# Editing a nanobody against a ThiamineS protein

The target is a ThiamineS protein from Verrucomicrobiota.

Target sequence: MQVKLLAFAQARDQLGWPERMVDCEPGETPRAILARVLPGARLETWRVAVDEEYHSWDGPIGNAREIALIPPVSGG

Starting nanobody, numbered sequentially along the chain: QLQLVESGGGLVQAGGSMRLSCAASRNISDDSVGWHRQAPGKQRELVAKILLDRTRYADSVKGRFTISRDNTKNTVYLQMNSLKVEDTAVYYCAAVLMYTATRYWGQGTQVTVSS

Modelled complex:
């Protein structure tokens, strides 16, 4: 399924894009998805949200429409 | 620990409006906050969520309900317009913390829509 991967705040500058479409399965976790879509990205201190709610890095995304990457400094 | 207190529920006629409030015991501006509801004999269901400046709604309430946030008051609101009898439920506020992903629930507020 197609899921929108969103870059919040200064993440846009660090990643070089505000959003991307990625192909995901409901059983995948944010950790697994981002490891394959953003190889080498250092996201250890970041948070992830699924459909406007903070989500575990290791919880399945289900029928998500959006995955947001939120850097440790909240939107400024 | 985070405490959430809902208020603003009560009895309202169908077609009417009502605003619910969820007051937090501390700053929740960076947390995701949502409203859920549970009608008798049914499972609790999502109504609306807010994270920063983004919102999401259940299909059954789109165009009728609006979630909003006042960070100076540590309060999240649910404006409910064009109420229907099927909107009758206990409404719960929930917050999911940014850094721990821990979920906290309020005690709920009853909304009753009469025909």
């Amino acid at each position: 399924m197609q899921v929108k991967l969103l870059a919040f705040a200064q993440a846009r500058d660090q990643l070089g894009w505000p959003e991307r479409m990625v192909d995901c399965e409901p059983g995948e976790t944010p950790r697994a998805i981002l490891a394959r879509v953003l190889p080498g990205a250092r996201l250890e201190t970041w948070r992830v949200a699924v459909d406007e709610e903070y989500h575990s890095w290791d919880g399945p995304i289900g029928n998500a429409r959006e995955i947001a990457l939120i850097p440790p400094v909240s939107g400024g | 620990q985070l405490q959430l207190v809902e208020s603003g529920g009560g009895l309202v006629q169908a077609g009417g409006s009502m605003r619910l409030s969820c007051a937090a015991s501390r700053n929740i501006s960076d947390d995701s906050v949502g409203w859920h509801r549970q009608a008798p004999g049914k499972q609790r269901e999502l109504v609306a969520k807010i994270l920063l400046d983004r919102t999401r709604y259940a299909d059954s309430v789109k165009g009728r309900f609006t979630i909003s946030r006042d960070n100076t008051k540590n309060t999240v609101y649910l404006q409910m317009n064009s109420l229907k009898v099927e909107d009758t439920a206990v409404y719960y506020c929930a917050a999911v913390l940014m850094y721990t992903a821990t979920r906290y629930w309020g005690q709920g507020t009853q909304v009753t829509v009469s025909s």

All structures and binding effects described here are computed predictions, not measurements.

## 1. R54->S

What happens when binder R54, in CDR2, becomes a small, neutral serine?

Result: The modelled interaction gets weaker. R54 forms salt bridges with target E52 and E66 and lies against target L6 and F8. The serine design cannot be placed reliably, but it presumably lacks the charge and reach to serve this acidic patch. R54 stays.

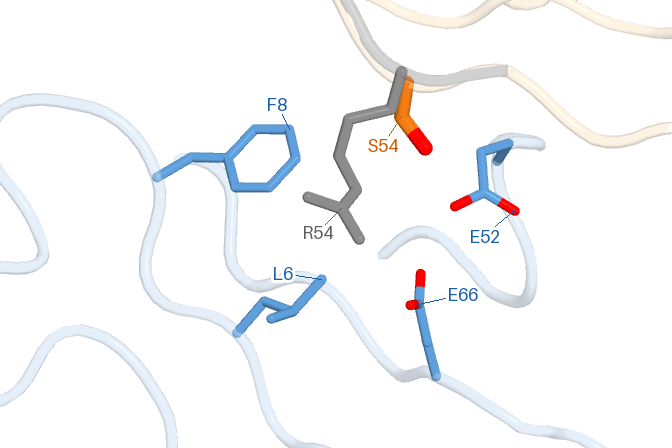
R54->S laid onto the parent's pose, with the old side chain in gray, the new one in orange and target L6, F8, E52 and E66 in blue. Here and below, any dashes link polar atoms that lie close in one sampled model; a bond that most other predictions lack is treated as absent in the text.

## 2. L52->F

How does phenylalanine compare with leucine at binder position 52, in CDR2?

Result: The design ranks higher and becomes the parent sequence. Both residues rest against target F8, so the partner is unchanged. A broad aromatic ring probably fits against the target's ring better than a branched aliphatic side chain does.

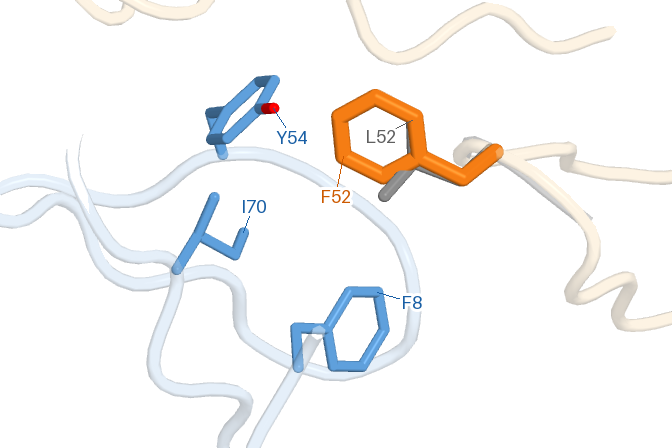
L52->F with target F8, Y54 and I70.

## 3. V96->L

What does one extra carbon do at binder V96, in CDR3?

Result: The edit is predicted to be severely damaging. Valine sits against target E53 and Y54, whereas the leucine design has no dependable binding arrangement. Both side chains are hydrophobic, so leucine's shape is the likely problem. The parent keeps V96.

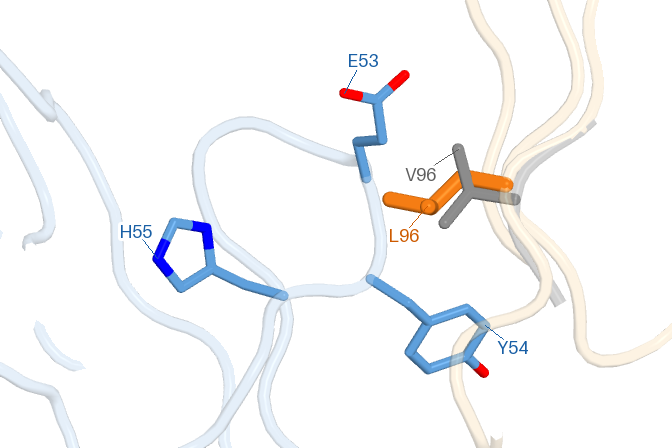
V96->L laid onto the parent's pose, with target E53, Y54 and H55.

## 4. V33->M

What follows when methionine replaces binder V33, in CDR1?

Result: The modelled interaction gets stronger, and M33 joins F52 in the parent sequence. Neither valine nor methionine touches the target consistently, so the contacts do not explain the gain. An indirect effect on the nanobody's own packing is possible.

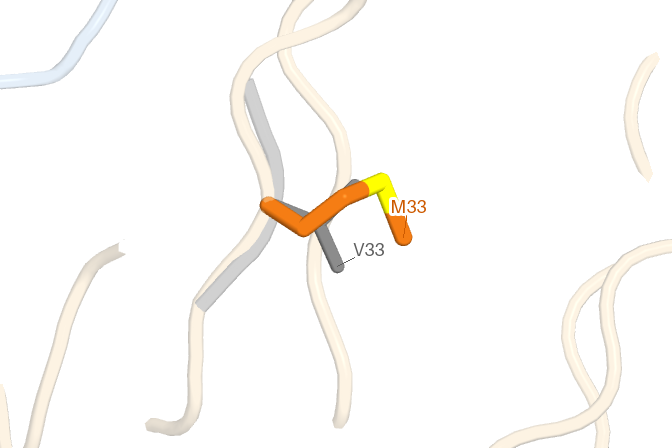
V33->M, with no target residue close enough to draw.

## 5. F52->V

How does the design fare with valine in place of binder F52?

Result: It ranks lower, so F52 stays. Valine only grazes target F8, where phenylalanine lies against it, and binder R54 loses its packing against target E52. The order of phenylalanine over both leucine and valine suggests that this position rewards a large hydrophobic surface that reaches target F8.

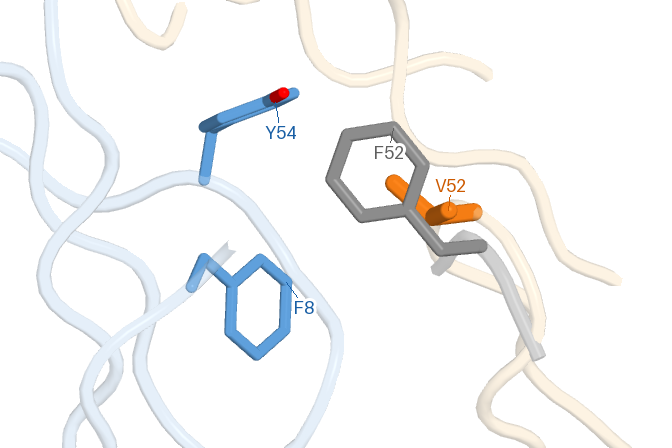
F52->V with target F8 and Y54.

## 6. L97->G

What is the effect of removing the side chain of binder L97, in CDR3?

Result: The edit is predicted to be tolerated, with essentially no change in rank. Leucine only brushes target Y54, and glycine is similarly marginal to target R47 and Y54. Binder F52 gains contact with target I70, and binder M98 with target V73, without a net benefit. The leucine side chain seems to contribute little, though the parent sequence retains it.

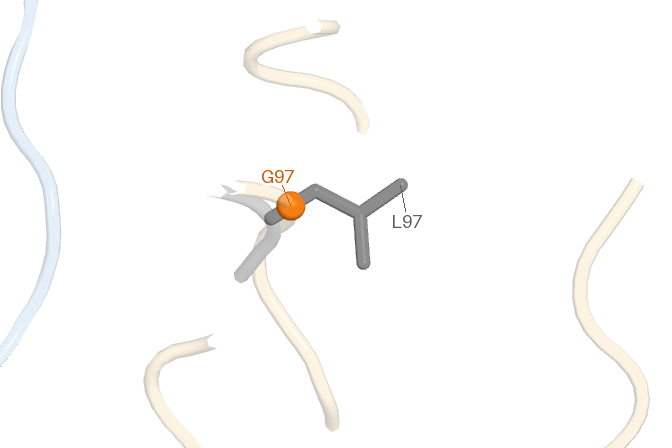
L97->G, with no target residue near enough to show.

## 7. S32->G

What happens when binder S32, in CDR1, is reduced to glycine?

Result: The modelled interaction gets much weaker. Serine nestles against target E53 and Y54 and hydrogen-bonds to the Y54 backbone. Glycine hardly reaches that tyrosine, and binder V96 also loses its packing there. Binder K49 gains contact with target E52 and a salt bridge to target E53, but these apparently cannot compensate. S32 is kept.

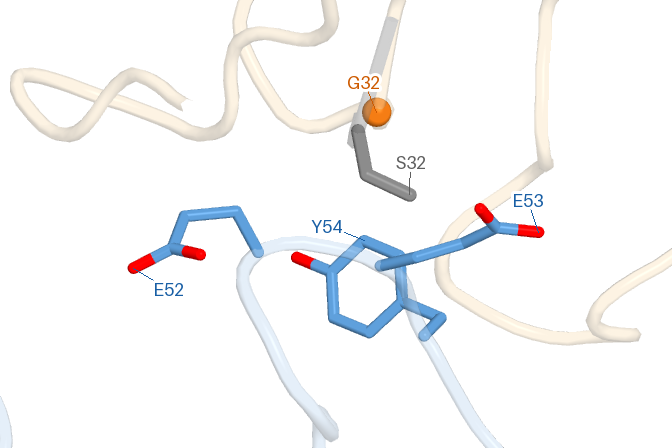
S32->G with target E52, E53 and Y54.

## 8. L51->E

What does a negative charge do at binder L51, in CDR2?

Result: This design ranks far lower and is set aside. Leucine lies against target E52 and Y54, while the glutamate design yields no trustworthy pose. The edit probably gives up hydrophobic packing and brings a repelling charge toward target D51, E52 and E53.

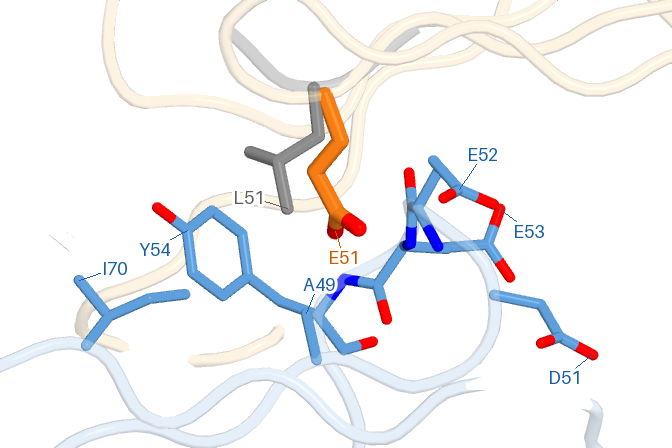
L51->E laid onto the parent's pose, with target A49, D51, E52, E53, Y54 and I70.

## 9. L97->W

How does tryptophan compare with leucine at binder position 97?

Result: The edit is predicted to be damaging, and L97 remains. Either residue makes only glancing contact with target Y54, and binder F52 gains contact with target I70, so the contacts leave the decline unexplained. Since glycine is tolerated here, the loop may accommodate lost bulk more easily than added bulk.

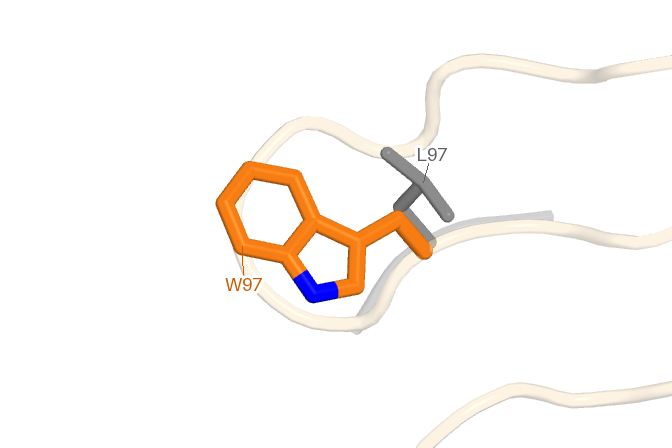
L97->W, with no target residue within drawing range.

## 10. V96->H

What changes when histidine takes the place of binder V96?

Result: The design ranks about the same, and V96 stays. Histidine keeps valine's contact with target Y54 but not with target E53. Binder S32 stops packing against both, and its hydrogen bond moves from the backbone of target Y54 to that of target E52. Meanwhile, binder K49 gains packing against target E52 and a salt bridge to target E53. Histidine seems to permit a compensating rearrangement, so size alone cannot explain the leucine result.

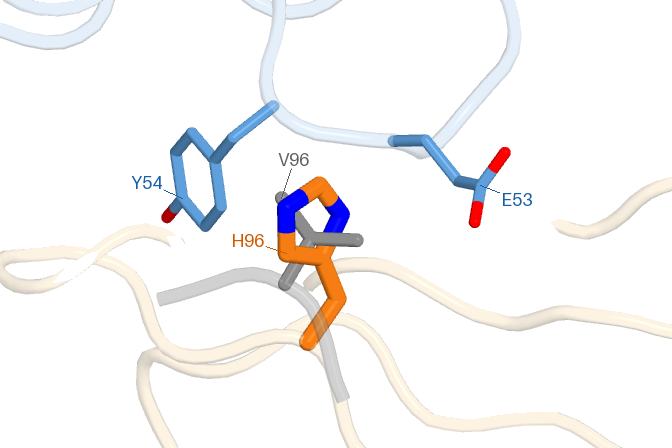
V96->H with target E53 and Y54.

## 11. D31->W

What comes of replacing binder D31, in CDR1, with tryptophan?

Result: A much weaker modelled interaction follows, so the edit is dropped. Aspartate only skims target Y54, yet the tryptophan design cannot be positioned with confidence. Lost direct contact hardly accounts for this. Aspartate may instead support the loop shape that presents its neighbors, binder D30 and S32, to target Y54.

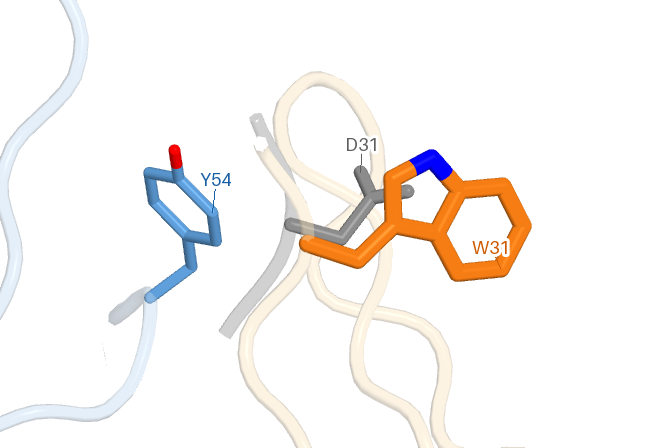
D31->W with target Y54.

## 12. S32->I

How does a branched, hydrophobic isoleucine fare at binder S32?

Result: It is predicted to be highly damaging, and serine stays. No reliable complex emerges for this design. Isoleucine has no hydroxyl to offer the backbone of target Y54, and it probably crowds the space that serine fills beside target E53 and Y54.

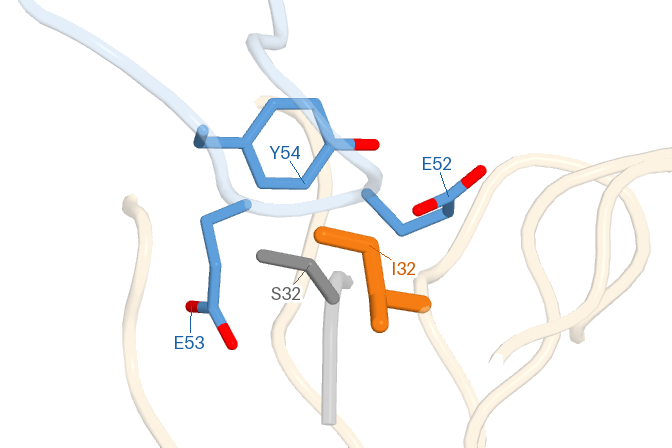
S32->I with target E52, E53 and Y54.

## 13. L51->W

What happens when binder L51 becomes a large aromatic residue?

Result: The design ranks far below the parent sequence, which keeps L51. Leucine's fit against target E52 and Y54 gives way to an uncertain pose. Tryptophan is largely hydrophobic but may be too bulky. Taken with the glutamate result, this suggests a need for a nonpolar side chain of moderate size.

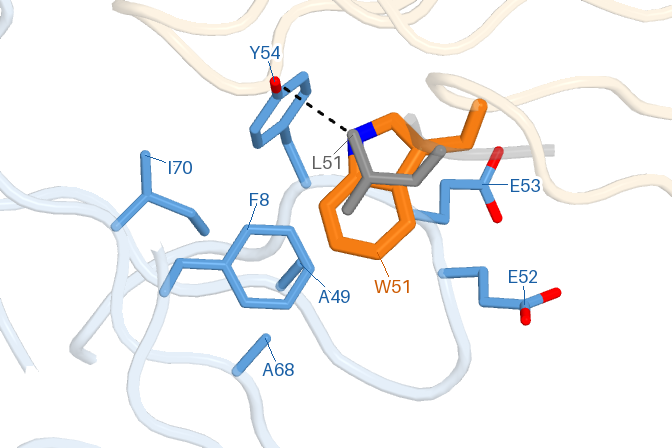
L51->W with target F8, A49, E52, E53, Y54, A68 and I70.

## 14. D31->M

What does a flexible, uncharged methionine do at binder D31?

Result: The modelled interaction gets weaker, and D31 is retained. Methionine, like aspartate, scarcely meets target Y54, and binder K49 gains a salt bridge to target E53, so the contacts offer no clear cause. Both replacements tried here are larger and more hydrophobic, which hints that the loop prefers a short polar or charged residue.

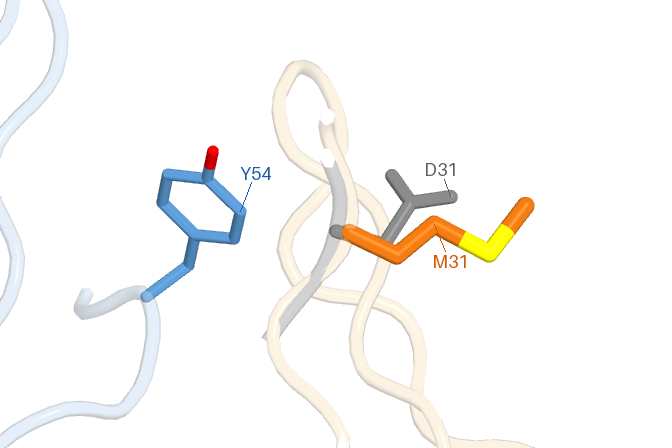
D31->M with target Y54.

## 15. S32->Y

How does tyrosine, which also carries a hydroxyl, compare with binder S32?

Result: It ranks much lower, leaving the parent unchanged. The design has no well-defined pose. Tyrosine's hydroxyl sits at the end of a large ring, probably too far out to reproduce serine's bond to the backbone of target Y54. Glycine, isoleucine and tyrosine together suggest that this site needs both small size and a hydrogen-bonding group.

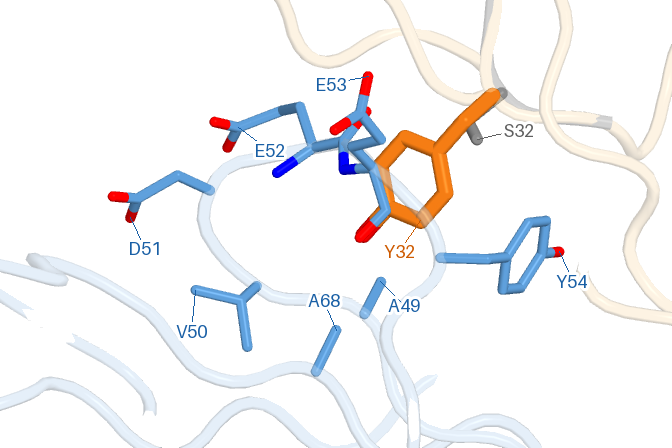
S32->Y laid onto the parent's pose, with target A49, V50, D51, E52, E53, Y54 and A68.

## 16. M98->G

What is the effect of removing the side chain of binder M98, in CDR3?

Result: The edit is predicted to be strongly advantageous, and G98 enters the parent sequence. Methionine lies against target R47 and Y54, which glycine only brushes. Elsewhere, binder F52 gains packing against target I70, and binder A101 against target S56. Glycine's small size and backbone freedom may let CDR3 settle more favorably. The contact with target I70 is unlikely to be the whole reason, since it also appears in both position 97 designs without an improvement.

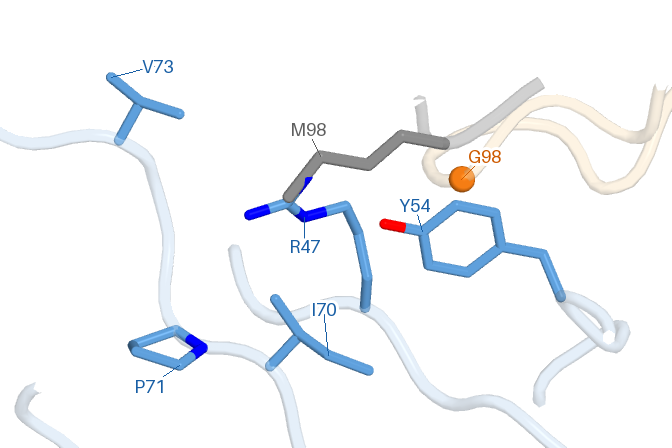
M98->G with target R47, Y54, I70, P71 and V73.

## 17. G98->R

What follows when binder G98 becomes a long, positively charged arginine?

Result: The modelled interaction gets far weaker, so G98 stays. Arginine engages the target more directly than glycine: it lies against target Y54, hydrogen-bonds to the backbone of target P71, and bonds through its own backbone to target R47. Binder R54 also gains contact with target L6. However, binder Y99 loses its packing against target R47, and binder A101 against target H55 and S56. As with methionine, a long side chain may hold the rest of the loop out of place, and positive charge near target R47 could add to the cost.

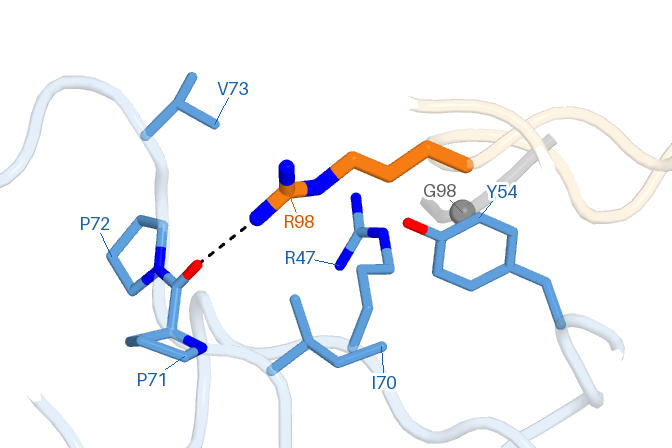
G98->R with target R47, Y54, I70, P71, P72 and V73.

## The final design

The best design overall is design 16, which carries L52->F, V33->M and M98->G. It ranks far higher than the starting nanobody, and its interface is predicted with confidence.

Final sequence: QLQLVESGGGLVQAGGSMRLSCAASRNISDDSMGWHRQAPGKQRELVAKILFDRTRYADSVKGRFTISRDNTKNTVYLQMNSLKVEDTAVYYCAAVLGYTATRYWGQGTQVTVSS

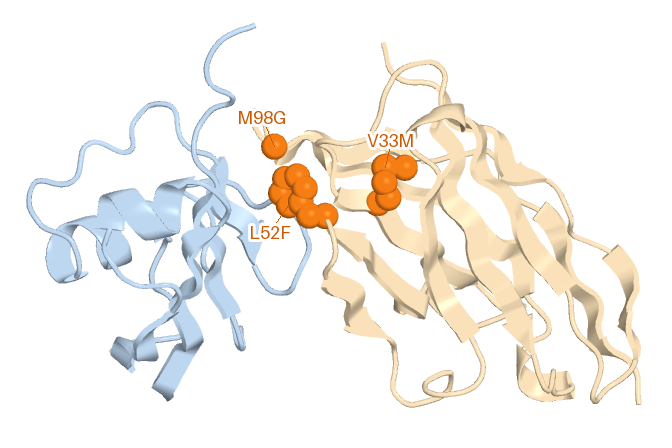
The whole final complex, with the target in pale blue, the binder in pale orange and the side chains that differ from the start as orange spheres.

## What does this target want from a binder?

The predictions favor a close fit around target E52, E53 and Y54. On the binder, that means a small hydrogen-bonding serine at 32, a medium-sized hydrophobic leucine at 51 and a compact valine at 96, where histidine is also tolerated. The backbone of binder D30 adds a hydrogen bond to target Y54.

The target's acidic residues are met by positive side chains. Binder R54 pairs with target E52 and E66, binder R56 with target D51, E52 and E66, and binder R103 with target E53, while binder K49 bonds to the backbone of target D51. Of these binder residues, only R54 is tested by an edit.

The predictions also favor an aromatic ring at binder 52, against target F8 and I70, and methionine at binder 33, despite its lack of steady target contact. Glycine is preferred at binder 98, with binder Y99 resting against target R47 and binder A101 against target H55 and S56.

In the binder, they disfavor enlarging or removing the S32 side chain, negative charge or great bulk at 51, valine at 52, serine at 54, leucine at 96, large hydrophobic residues at 31, tryptophan at 97 and long side chains at 98. Extra contacts at one residue can come with a weaker predicted interaction when its neighbors lose theirs.